Side-chain replacements in a minibinder for PucB

The target is the purine catabolism protein PucB from Cognatishimia, possibly just one domain of it: MKTIGILLAAGKSQRFGPEDKLLSTYQGQPLCRYAAEAMRASDADGLVVCISNPSLEPEFDGFQVTRCGGLQSDSLKAGIKAAIALNADRILVALADMPHITTGTLNTLLETKASLAACTKNGNRPTVPALFDHTYFDALLKLEGDQGARMLLQQVAAENMVQISPVEAFDVDTQADLSGPQA

The starting design is a 66-residue minibinder: QYYLPPEARRRLEELDRQMGQELGPLFARHASQPDGWYVSERELRILRAAVRRAARRIAREAEARQ

Structure prediction before any mutation:
């Protein structure tokens, strides 16, 4: 069973401003490096990253780079197509703006026997990182807009949710977020 | 800094070729070094993670054939 990790790094944040938040310094290095390092150290069989800004390419050694148009639904579809070309049976989806996601959390998801697993910070609402097996690929490829994958995540059974802390769930959306989760 | 002698460099390049050339840009950035190469601590961690991933995949593929 082959699992391809997909790191989504093509999103833009209007609330952050015109600069690419993923290249902004977070705790001493570019923000995107934290999630990339966690994914590289995980038990995934291969890695894909979806970017729209070519300046991000040097940060993703060890990933197969896929370019996309900047919408998150477009980047996920591009990542899934690249994973299918790599003969993926499953995908593990993570976001590059979540700098505190751990390799341990990713590996817990990778150990699932279920067709769908996801993280949760409150026990009821699933969130990324998440794992989908191949039975979800057609549905994911047909999504419109950036909310469709969240709707599919609502199907996750409670026993297939992995609890993460508010720190692990923290994502950078504004300039103030570069000061960390308690800023 | 860490030194990778030419034989270690060649073996890593061959392993990466078998795994889909995911480290091609890293190798290209060091191509001007004529013998081995000097890598940063971050680059060494990237290389070690890639070797670990390749080994795990090879072991899983061997088990699946049984």
């Amino acid at each position: 069973m082959k699992t391809i990790g997909i790191l989504l790094a093509a999103g833009k944040s209007q609330r952050f401003g015109p600069e690419d938040k993923l290249l902004s310094t977070y705790q001493g290095q570019p923000l995107c490096r934290y999630a990339a390092e966690a994914m590289r150290a995980s038990d995934a069989d291969g890695l894909v990253v979806c970017i729209s800004n070519p300046s991000l390419e040097p940060e993703f050694d060890g990933f197969q780079v896929t370019r996309c148009g900047g919408l998150q639904s477009d980047s996920l579809k591009a990542g899934i197509k690249a994973a299918i070309a790599l003969n993926a049976d499953r995908i593990l989806v993570a976001l590059a703006d979540m700098p505190h996601i751990t390799t341990g959390t990713l590996n817990t998801l990778l150990e699932t026997k279920a067709s769908l697993a996801a993280c949760t910070k409150n026990g009821n609402r699933p969130t990324v990182p998440a794992l989908f097996d191949h039975t979800y690929f057609d549905a994911l490829l047909k999504l419109e807009g950036d909310q469709g994958a969240r709707m599919l995540l609502q199907q996750v059974a409670a026993e297939n949710m992995v609890q993460i802390s508010p720190v692990e769930a923290f994502d950078v959306d504004t300039q103030a977020d570069l000061s960390g989760p308690q800023a | 800094q860490y030194y990778l002698p030419p034989e270690a460099r060649r073996r890593l390049e061959e392993l990466d070729r078998q795994m889909g050339q995911e480290l091609g840009p890293l190798f290209a950035r060091h191509a001007s070094q004529p013998d081995g190469w000097y890598v940063s601590e971050r680059e060494l961690r990237i290389l070690r993670a890639a070797v670990r991933r390749a080994a795990r995949r090879i072991a899983r593929e061997a088990e699946a054939r049984q």

The site includes a target helix bearing R33, E37 and R40, the loop from S42 to D45, and the stretch from E59 to G62. The binder approaches this largely acidic surface with its arginine-rich third helix, its second helix and the loop before that. All structures and binding changes here are computational predictions, with no measurement to confirm them. Each round modifies the best design so far and is compared with it.

Round 1 is M19I+R29H+A49V. Binder M19, in helix 1, grazes target D45; R29, in helix 2, forms a salt bridge with target D61; and A49, in helix 3, rests against target R40. The combination is predicted to diminish binding greatly. It cannot be placed reliably on the target. Losing the salt bridge is a plausible cause, but the three replacements cannot be separated.

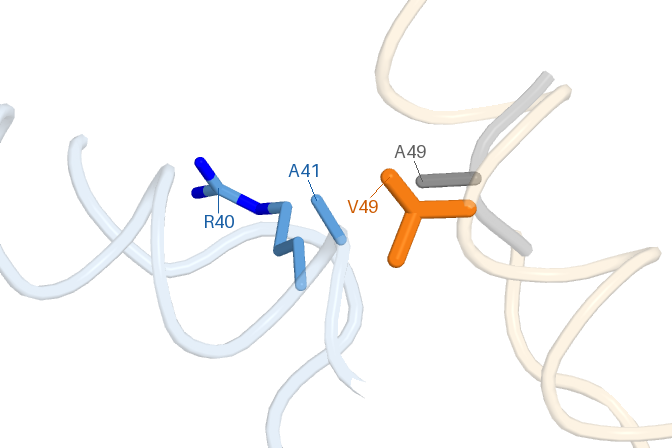
A49V near target R40 and A41, overlaid on the earlier pose, with the old side chain gray, the new one orange and target residues blue. In every panel, a dashed line is a polar contact in that particular model; the description keeps to bonds found in a majority of the models.

Round 2 tries E22M+R57S. Binder loop residue E22 touches target G62 and shares a backbone hydrogen bond with it, while R57, in helix 3, sits near the like charge of target K2. Predicted binding is about unchanged. M22 keeps the hydrogen bond and also reaches target F63, Q64 and L86, whereas S57 makes no lasting contact. The extra contacts bring no net benefit, so the starting design stays.

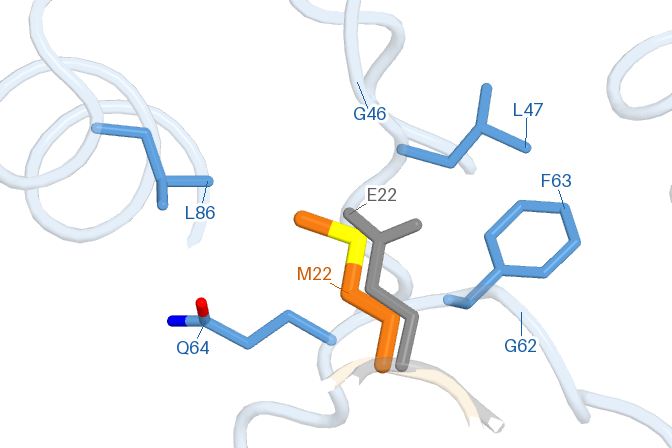
E22M with target G62, F63, Q64 and L86.

Round 3 is R53W. From helix 3, binder R53 hydrogen-bonds to the backbone of target R40 and lies against target A44, D45 and L47. This is predicted to diminish binding sharply, and the docking becomes uncertain. A rigid tryptophan ring probably cannot copy arginine's flexible reach and hydrogen bonding.

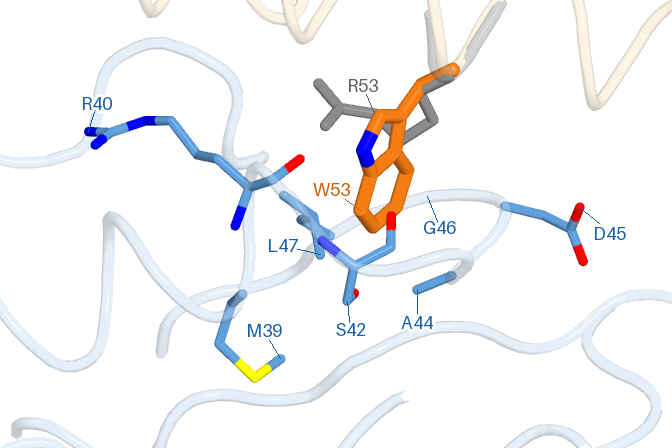
R53W overlaid on the earlier pose, near target R40, A44, D45 and L47.

Round 4 combines P25L+A49I+R52Q. Binder P25, in helix 2, brushes target D61, and A49 meets target R40. R52, in helix 3, bonds to the backbone of target A41 and pairs with target D43. The set is predicted to diminish binding, with no dependable pose. Either the lost charge or the branched bulk at 49 could contribute.

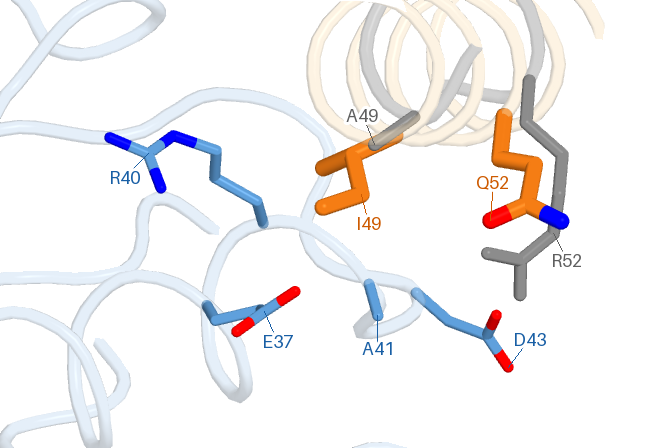
A49I+R52Q overlaid on the earlier pose, near target R40, A41 and D43.

Round 5, M19E+R52E, changes the binder residues beside target D45 and D43, respectively. The pair is predicted to diminish binding greatly. No trustworthy complex emerges, perhaps because both new glutamates would face aspartates.

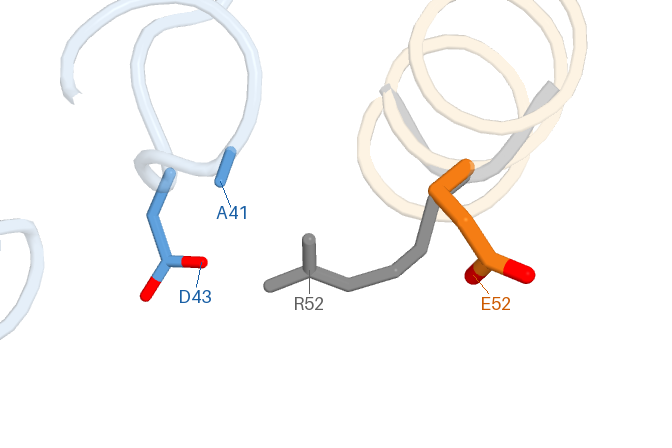
R52E overlaid on the earlier pose, near target A41 and D43.

Round 6 is L23D, in helix 2, where the binder's leucine leans on target D61. This one replacement is predicted to diminish binding severely. The binder has no well-defined position, probably because a nonpolar contact has become a repulsion between carboxylates.

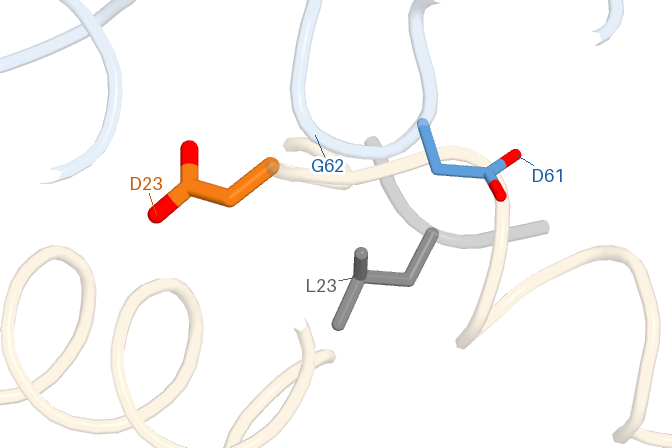
L23D overlaid on the earlier pose, near target D61 and G62.

Round 7 tests R42Y+R57D. Binder R42, in helix 3, engages both the charge and the backbone of target E59, touches target R33, and lies near the positive charges of that residue and target R40. Binder R57 neighbors target K2. Together the replacements are predicted to diminish binding greatly, leaving the pose uncertain. Tyrosine cannot supply the salt bridge, though the added acid may also matter.

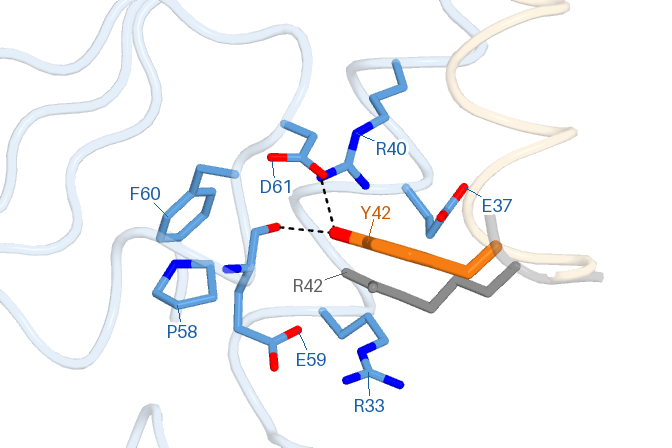
R42Y with target R33, E37, R40 and E59.

Round 8 returns to the binder's contact with target G62, using E22A alone. It is predicted to boost binding and becomes the best design so far. A22 retains the backbone hydrogen bond and touches target G62 and F63. Removing a negative charge near an acidic surface may help, although methionine also did that without a gain when accompanied by R57S.

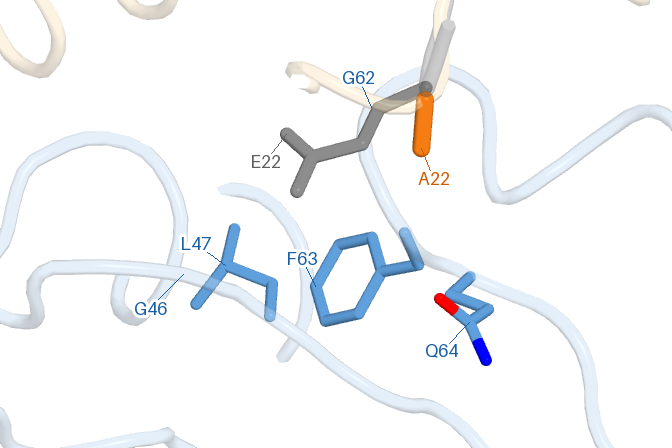
E22A with target G62 and F63.

Round 9 adds Q21G+S32N+A49N. In the binder's loops, Q21 skims target G62 and S32 has no regular partner; A49 sits against target R40. The trio is predicted to boost binding and is carried forward. G21 and N32 make no persistent contacts, while N49 touches target A41 as well as R40. Asparagine may suit this polar spot better than valine or isoleucine, but none was tested alone.

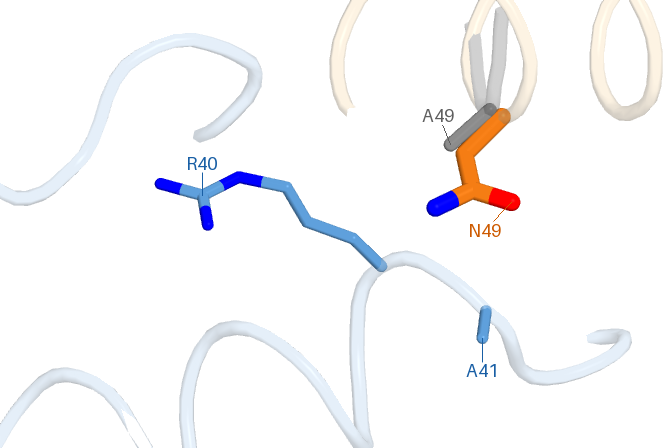
A49N with target R40 and A41.

Round 10 is R42I. By now binder R42 forms salt bridges with both target E37 and E59. The replacement is predicted to diminish binding greatly. I42 only grazes target E37, and the bonds to E59 are gone. Arginine's pairing with the glutamates apparently outweighs any repulsion from the target's nearby arginines.

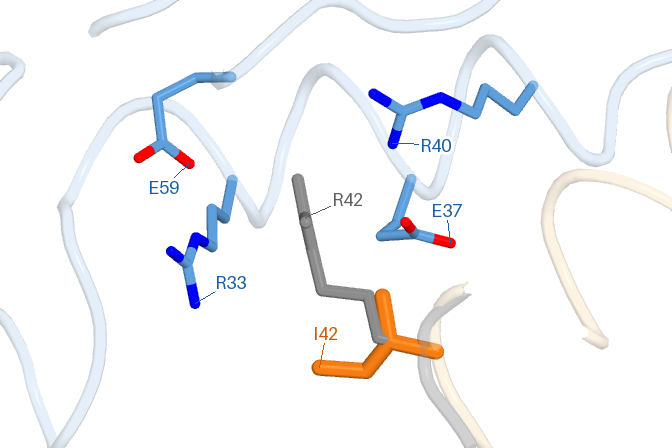
R42I with target R33, E37, R40 and E59.

Round 11 tries R53N. Binder R53 now hydrogen-bonds to the backbone of target M39, R40, S42 and A44, and rests on target D45 and L47. The change is predicted to diminish binding. N53 keeps only the bond to target R40. As with tryptophan, the likely shortfall is arginine's long arm tipped with hydrogen-bond donors.

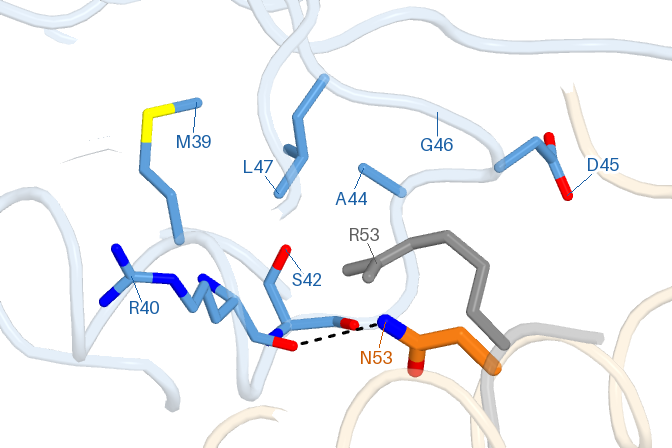
R53N with target M39, R40, S42 and A44.

Round 12 is H30R+R57I. Binder H30, in helix 2, has no stable contact, and R57 is still near target K2. The pair is predicted to boost binding, and both are kept. R30 stays free of the target, I57 settles against target D45, and binder R56 gains a hydrogen bond to the backbone of target A44. Since serine at 57 also removed the like charge without a net gain, isoleucine's contact may matter, but so may the added charge at 30.

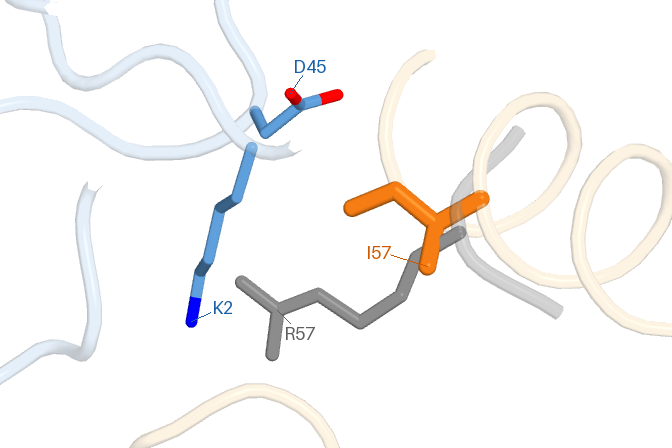
R57I with target K2 and D45.

Round 13, R65A, changes a binder residue at the end of helix 3 that does not engage the target. Binding is predicted to stay about the same. Alanine is equally uninvolved and is not adopted.

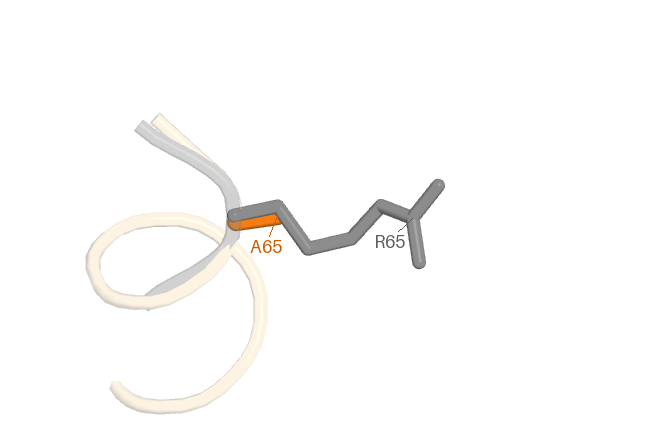
R65A, with no target residue close enough to draw.

Round 14 tries Q18E+Q33E+R65A, in the binder's first helix, a loop and its third helix, all without lasting target contacts. Predicted binding hardly moves, and the set is dropped. The new residues also stay clear, suggesting that acids are tolerated away from the interface.

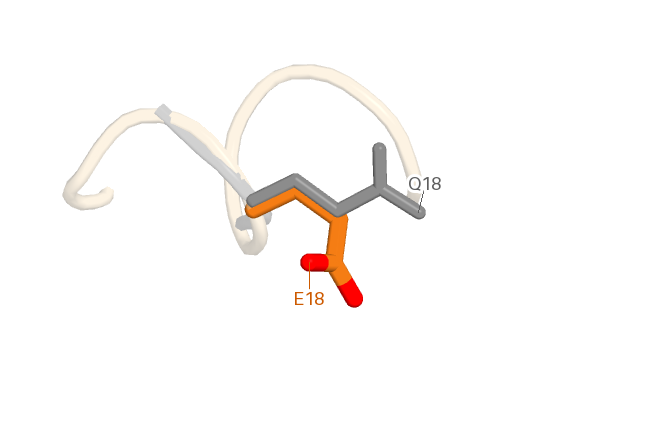
Q18E, with no target residue nearby.

Round 15 is R48M, at a binder position in helix 3 with no consistent partner. It is predicted to leave binding much as it was. Methionine finds no partner either and is not kept.

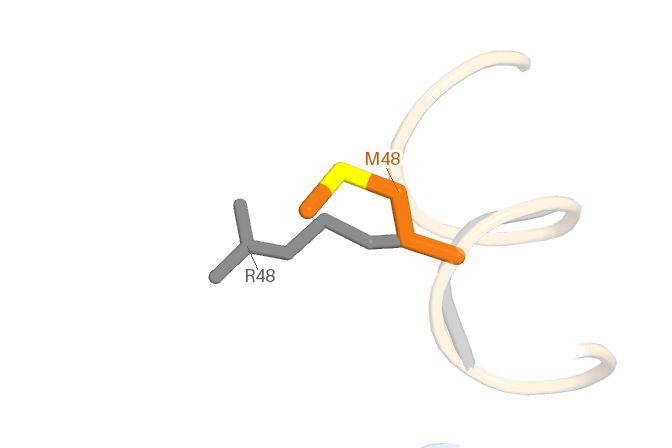
R48M, with no target residue in range.

Round 16 combines L23I+R42M+I46R. Binder L23 touches target D61 and G62, R42 bridges target E37 and E59, and I46, in helix 3, lies against target R40 and D61. These replacements are predicted to diminish binding drastically. No convincing pose remains. Losing R42 could suffice, given round 10, and an arginine beside target R40 may add repulsion.

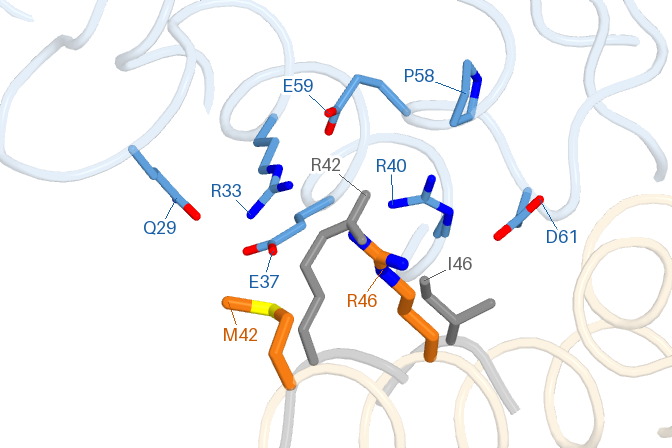
R42M+I46R overlaid on the earlier pose, near target E37, R40, E59 and D61.

Round 17 isolates Q33E, in a binder loop that is not engaged there. No real change in binding is predicted. The glutamate likewise stays off the target and is left out.

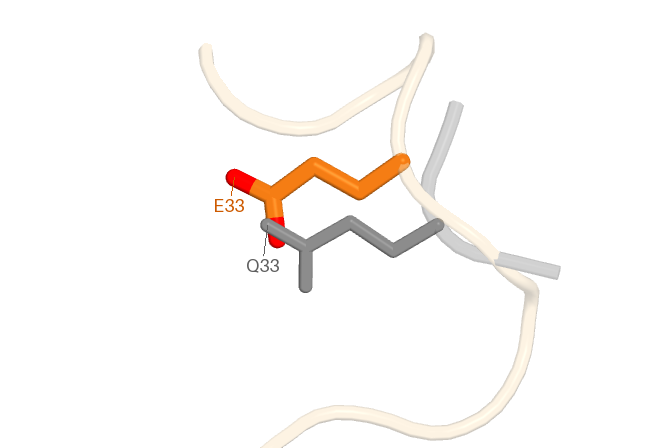
Q33E, with no target residue close by.

Round 18 pairs R48M+R65A, removing two binder arginines that lack target partners. Binding is again predicted to be similar, so neither is retained. The new residues remain uninvolved, while binder R56 gains a salt bridge with target D45 and R53 loses its bond to target S42.

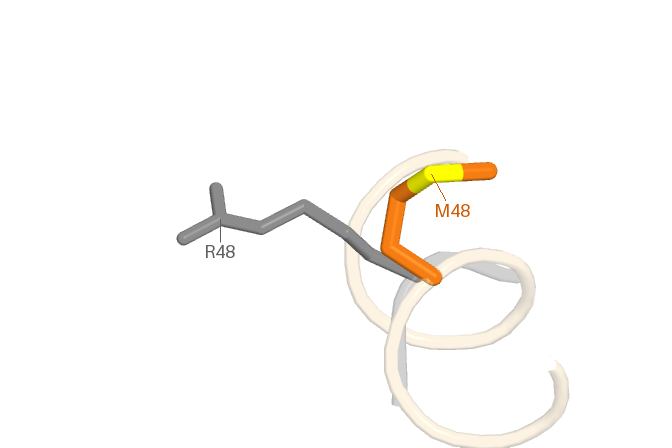
R48M, with no target residue near enough to show.

The overall best is the round 12 design, carrying Q21G+E22A+H30R+S32N+A49N+R57I. It is predicted to bind far better than the start, with a confidently modelled interface: QYYLPPEARRRLEELDRQMGGALGPLFARRANQPDGWYVSERELRILRNAVRRAARIIAREAEARQ

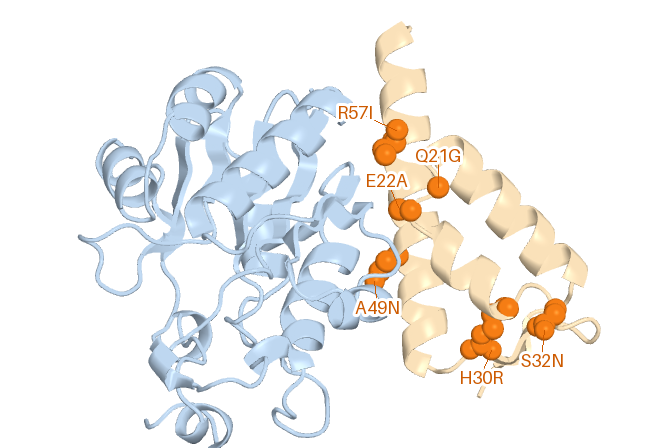
The final complex, with the target pale blue, the binder pale orange and side chains that differ from the start as orange spheres.

For this target, the predictions favor long, positively charged side chains facing its acids and exposed backbone. The clearest cases are binder R42, between target E37 and E59, and binder R53, reaching the target backbone from M39 to A44. Binder R29, R45, R56 and R60 form salt bridges with target D61, E37, D43 and D45, respectively, though none was tested alone.

The models also favor nonpolar binder residues at 23, 26 and 46 around target D61, and alanine at 22, whose backbone bonds to target G62. Asparagine at 49 and isoleucine at 57 fit well, although each arrived with other replacements. The predictions argue against acids facing the target's aspartates, especially at binder position 23, and against giving up R42 or R53. The replacements tried at the outlying binder positions 18, 33, 48 and 65 make little predicted difference.